Researcher: The target is 5-hydroxyisourate hydrolase from Saccharomycetales.

Target sequence: MVDPITCHILDTTLGKPASNVIVQLYHVSDTSETAKIQQFAISRTDNDGRIKNWTFDQNNADNEKYGIQGNQWVKLVPGVYKIKFLTGKYFINQNNNRTFFPYVEIIFQVDDPDEHYHIPLLLSNHSYTTYRGS

Starting binder sequence: SDEERREAMELAVKVAKEMLEQAERNGSDPELIERIKRLLYKARKDLKNKDYSRDILYRLFSAIVTIKRGNPEINIDISNLFRLVMR

Modeller: All structures here are computed, and every change in binding is a prediction rather than a measurement.

Researcher: The first trial is M86->I, in the binder's helix 4. What does the methionine touch?

Modeller: It lies against target H8, I9, L10, P120 and L122, and its backbone hydrogen-bonds to H8 and H118. The substitution is predicted to be highly damaging. Isoleucine loses I9 and those backbone bonds, while binder Y58 loses its bond to H8. A side chain branched near the backbone probably fits less well than flexible methionine.

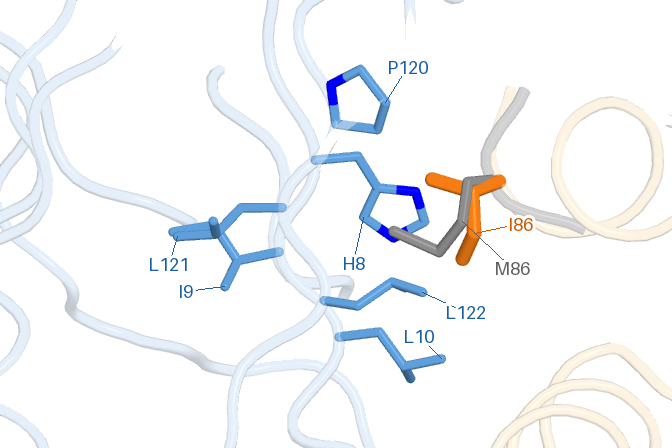
Binder M86->I beside target H8, I9, L10, P120, L121 and L122, with the old side chain gray, the new one orange and target residues blue. Only one of the repeated predictions is pictured each time, with dashes for its possible hydrogen bonds; only those that persist from model to model count as bonds in the text.

Researcher: What about F61->W in helix 3?

Modeller: F61 rests on the target's strand leucines L10 and L122. With tryptophan, the binder is far less likely to bind, by the model. No reliable bound arrangement emerges, so it is only an inference that the larger ring lacks room.

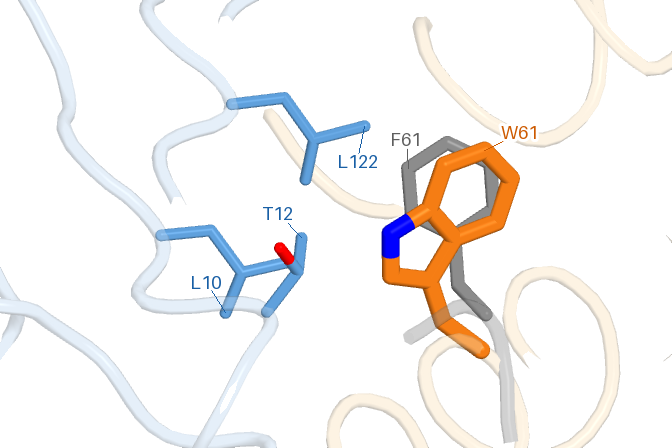
Binder F61->W with target L10, T12 and L122.

Researcher: And V85->I in helix 4?

Modeller: V85 only grazes target H8. The substitution is predicted to be tolerated, but the parent stays. Isoleucine brushes H8 and R50, and binder S79 and R83 lose interactions with target Y131 at no evident cost. This position seems peripheral.

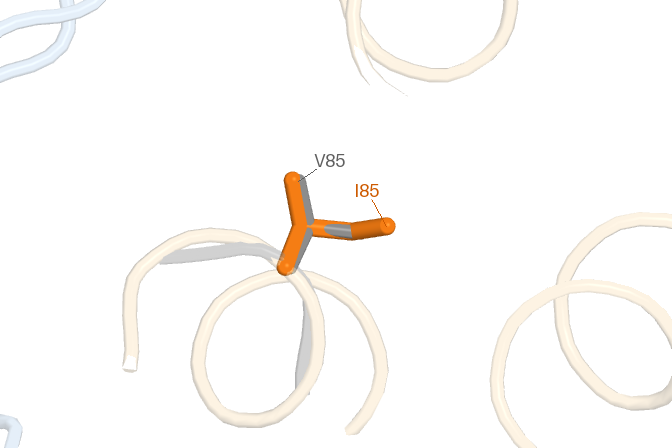
Binder V85->I, with no target residue near enough to draw.

Researcher: How does Y58->I fare in helix 3?

Modeller: The tyrosine hydrogen-bonds to target H8 and D48 and also lies against L10 and P17. Predicted affinity is much lower with isoleucine, which touches L10, K16 and P17 but reaches neither polar partner. Binder R54 also ends up near the similarly charged target R50. The site appears to want both a broad ring and a polar tip.

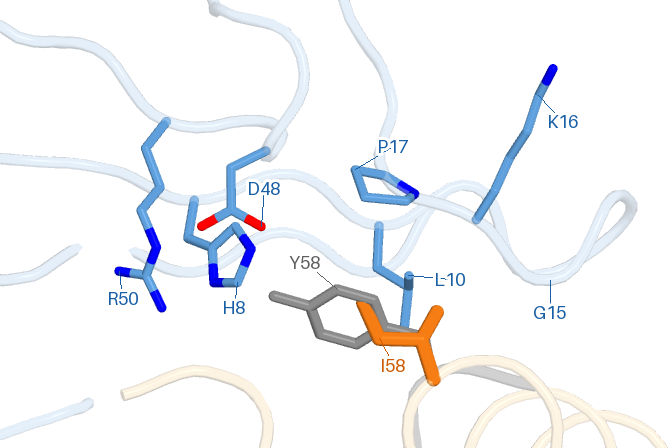
Binder Y58->I with target H8, L10, P17, D48 and their neighbors.

Researcher: Next is R69->K, also in helix 3.

Modeller: R69 hydrogen-bonds to the target's loop residues T12, S127 and T129. Lysine scores level with the parent and is not adopted. It gives up T12 but still bonds to S127 and T129, so a long hydrogen-bond donor may be enough.

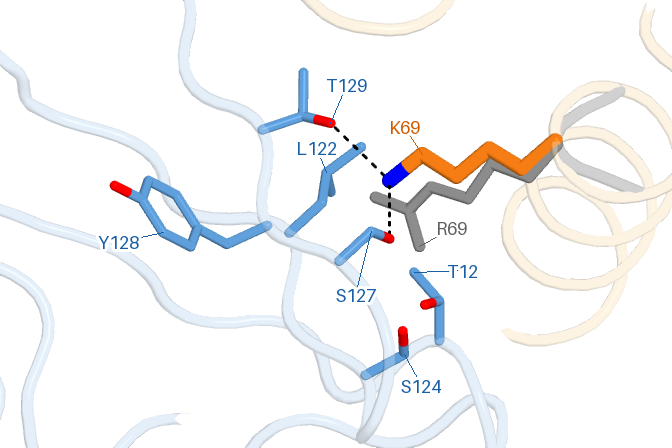
Binder R69->K near target T12, S127 and T129.

Researcher: What happens with S62->I and S79->Y together?

Modeller: S62, in helix 3, sits against target T12, and S79, in helix 4, against Y131. The pair is computed to be strongly unfavorable. I62 adds target L10 and G15, and Y79 bonds to the R132 backbone. However, binder Y58 loses its bond to H8, R69 its bond to T12, and R59 its contact with G15. Added bulk may displace helix 3, though neither substitution can be blamed alone.

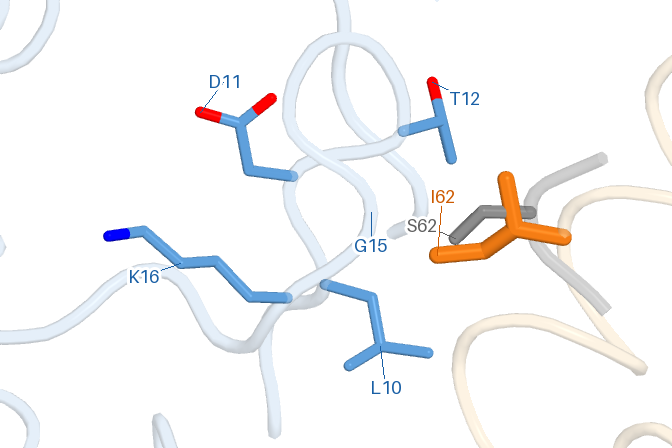
Binder S62->I with target L10, D11, T12, G15 and K16.

Researcher: And F82->M in helix 4?

Modeller: The ring covers target P120, L122, T130 and Y131. Methionine is predicted to be advantageous, and this design becomes the parent. M82 keeps L122 and Y131 and gains a hydrogen bond from its own backbone to Y131, while binder S79 and R83 lose their hold on that tyrosine. A flexible side chain may let the helix settle better, despite touching less.

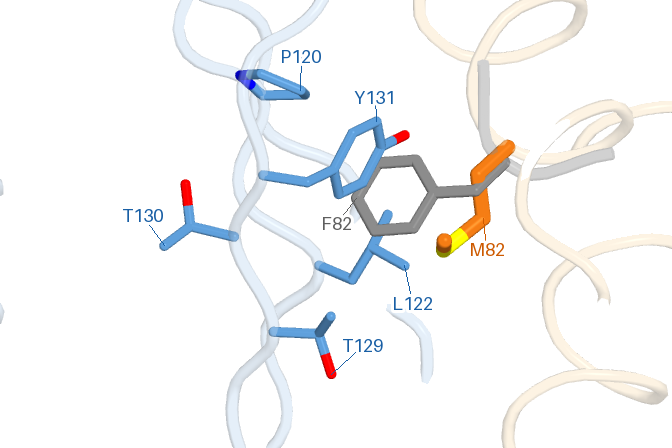
Binder F82->M with target P120, L122, T129, T130 and Y131.

Researcher: What does D55->T do in helix 3?

Modeller: D55 makes only glancing contact with target G15. The variant scores below the parent. Threonine touches G15 just as lightly, so the contacts offer no explanation.

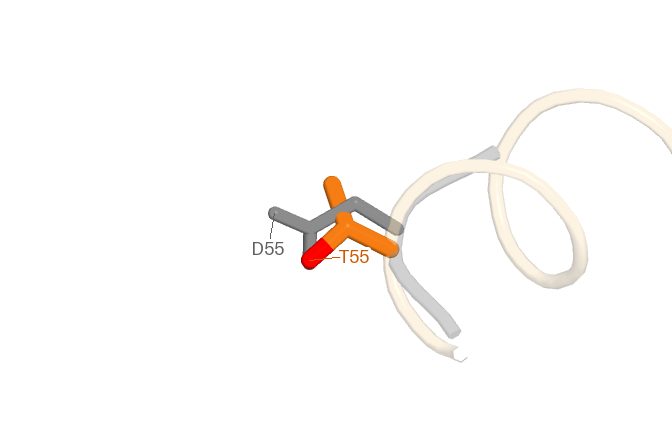
Binder D55->T, with no target residue close enough to show.

Researcher: And Q22->E, in helix 1?

Modeller: Q22 has no lasting contact with the target. Predicted affinity is higher with glutamate, which is carried forward. E22 makes no lasting contact either. Elsewhere, binder R59 comes near the positive target K16, and Y58 loses its bond to H8. Neither accounts for the gain, but that bond appears dispensable.

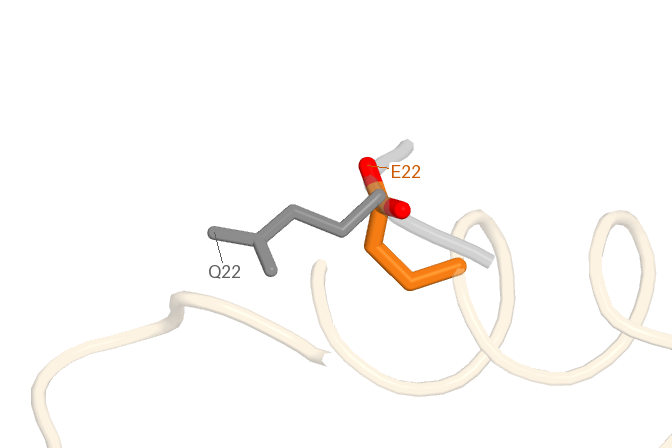
Binder Q22->E, with no target residue in drawing range.

Researcher: What about R87->M, at the binder's C-terminus?

Modeller: R87 hydrogen-bonds to target R50 through its own backbone. Methionine is computed to be neutral, so the parent stands. The bond persists, suggesting that the arginine side chain adds little.

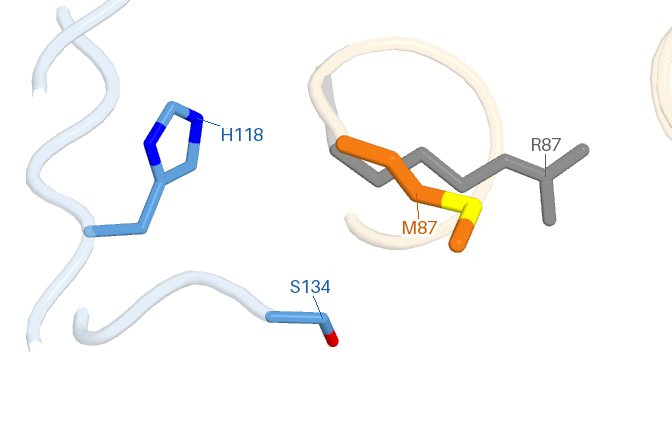
Binder R87->M with target H118 and S134.

Researcher: How does M86->I fare in the current parent?

Modeller: M86 has its earlier contacts and now also touches target Y131. The variant scores far below the parent. Isoleucine loses I9, Y131 and the backbone bonds to H8 and H118. The repeat suggests that shape matters here, beyond being hydrophobic.

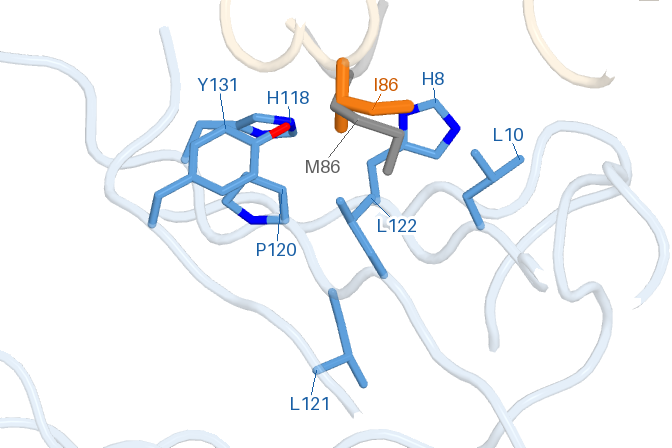
Binder M86->I among target H8, L10, H118, P120, L122 and Y131.

Researcher: Next come R54->K and M82->H together.

Modeller: R54, in helix 3, forms a salt bridge with target D48, while M82 lies on L122 and Y131. The combination is predicted to be severely damaging. Yet K54 keeps the bridge, and H82 keeps methionine's contacts, including the backbone bond. A polar ring against L122 could be costly, but this trial cannot separate the substitutions.

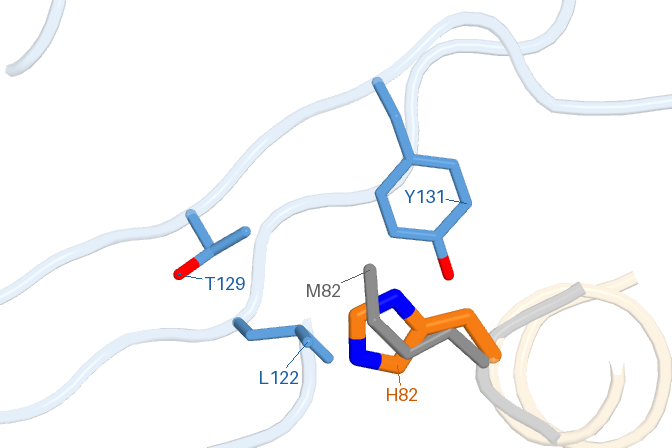
Binder M82->H with target L122, T129 and Y131.

Researcher: And R69->I with R83->S?

Modeller: R69 bonds to target T12, S127, T129 and, in this parent, the L122 backbone. R83, in helix 4, just brushes Y131 and S134. This design is less likely to bind, by the model. I69 only skims S127 and T129, and S83 skims Y131, though binder V65 gains contact with L122. Losing the bonds at 69 is the likelier cause, although it is not isolated.

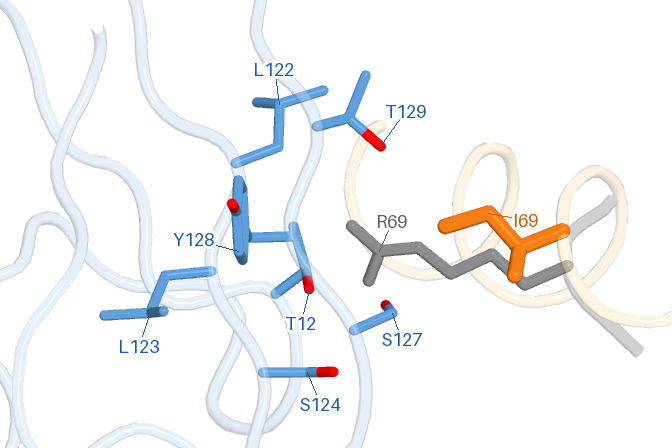
Binder R69->I near target T12, L122, S127 and T129.

Researcher: What about S62->A with R83->H?

Modeller: The serine rests on target T12, and the arginine lightly touches Y131 and S134. The pair is predicted to be tolerated, without replacing the parent. A62 still meets T12, and H83 lies against Y131. Position 62 apparently needs no hydroxyl.

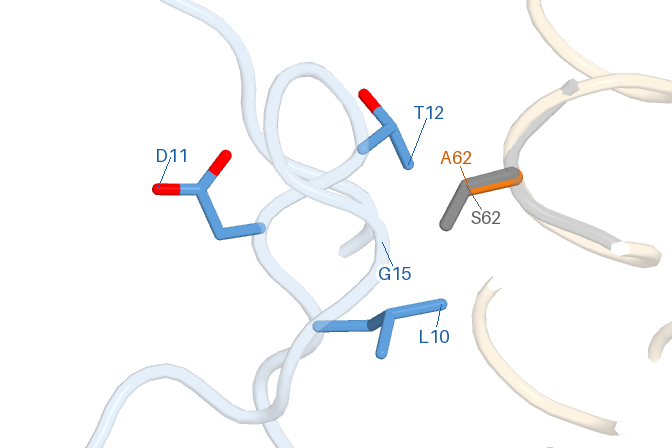
Binder S62->A with target L10, D11, T12 and G15.

Researcher: And E34->R with M82->F?

Modeller: E34, in helix 2, has no stable target contact, and M82 touches L122 and Y131. Together the substitutions are computed to be unfavorable. R34 finds no steady partner. F82 spreads onto target P120, T129 and T130 but loses the backbone bond to Y131, and binder R69 loses its bond to L122. This agrees with the earlier preference for methionine, though R34 may contribute.

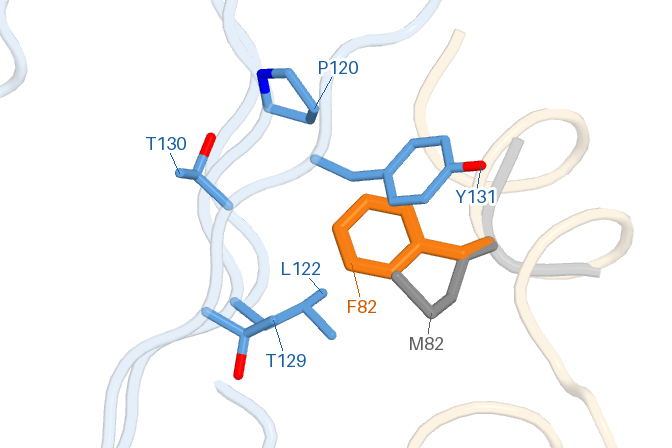
Binder M82->F with target P120, L122, T129, T130 and Y131.

Researcher: How do F61->L and R87->D fare together?

Modeller: F61 lies on target L10 and L122, and R87 has its backbone bond to R50. The design is more likely to bind, by the model, and becomes the parent. L61 keeps both leucines. D87 keeps R50, hydrogen-bonds to Y131 and S134, and nestles against G133 and S134. Binder R83 now lies on Y131 and bonds to the R132 backbone, and Y58 regains its H8 bond, while M86 loses I9. Anchoring the target's tail is a plausible reason, but the smaller residue at 61 may also help.

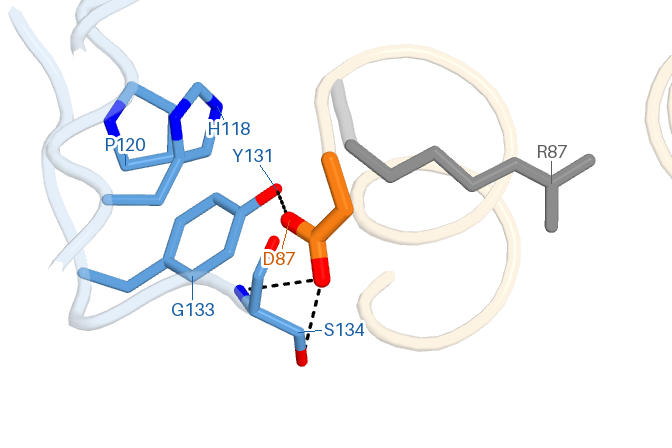
Binder R87->D with target H118, P120, Y131, G133 and S134.

Researcher: What about R54->K with R59->K, both in helix 3?

Modeller: R54 pairs with target D48 near R50, and R59 touches G15 near K16. Predicted affinity is essentially unchanged, and the parent is retained. K54 keeps the salt bridge, and K59 keeps G15 without sitting close to K16. Lysine seems adequate at 54, which points toward H82 as the problem in the earlier pairing.

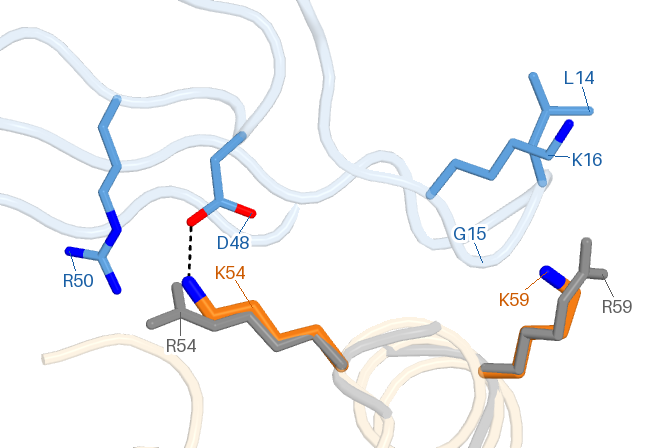
Binder R54->K and R59->K with target L14, G15, K16, D48 and R50.

Researcher: And S62->Q?

Modeller: S62 still sits against target T12. Glutamine scores far below the parent. It bonds to the T12 backbone and reaches G15, but binder R59 loses G15, as it did in the design with I62. The space probably suits only a small side chain.

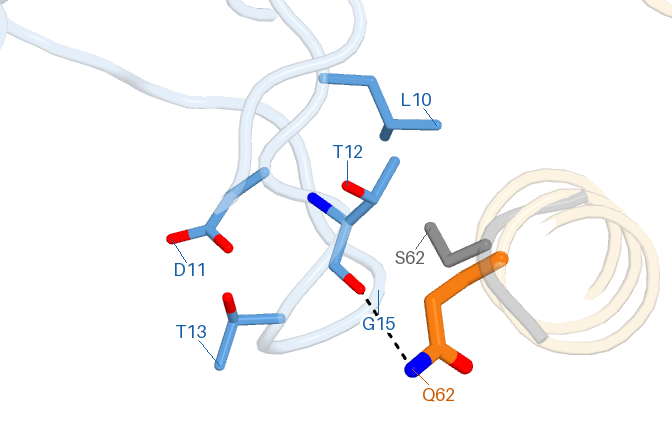
Binder S62->Q with target L10, D11, T12, T13 and G15.

Researcher: Which design is best overall?

Modeller: The one carrying Q22->E, F61->L, F82->M and R87->D. Its predicted affinity is far higher than the starting design's, and its interface is modelled with confidence.

Final sequence: SDEERREAMELAVKVAKEMLEEAERNGSDPELIERIKRLLYKARKDLKNKDYSRDILYRLLSAIVTIKRGNPEINIDISNLMRLVMD

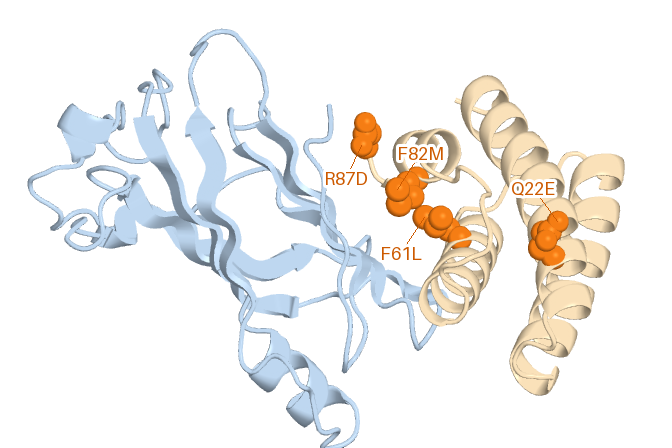
The final complex, with the target pale blue, the binder pale orange and side chains that differ from the start as orange spheres.

Researcher: What does this target want from a binder?

Modeller: The predictions favor helices 3 and 4 covering the target's hydrophobic L10, P120 and L122, with leucine or phenylalanine at binder position 61 and flexible methionines at 82 and 86. Around that patch, they favor tyrosine at 58 reaching target H8 and D48, a positive residue at 54 for D48, a small one at 62, and a long hydrogen-bond donor at 69 for S127 and T129. Aspartate at 87 engages the target's tail, though its predicted benefit comes paired with L61. They also prefer E22 and D55, for reasons the contacts leave open.

They argue against tryptophan at 61, isoleucine at 58 or 86, bulk at 62 and, less certainly, histidine at 82 or a hydrophobic residue at 69. Extra contacts alone are a poor guide, since larger side chains at 62 and 82 touch more of the target in designs predicted to bind less well.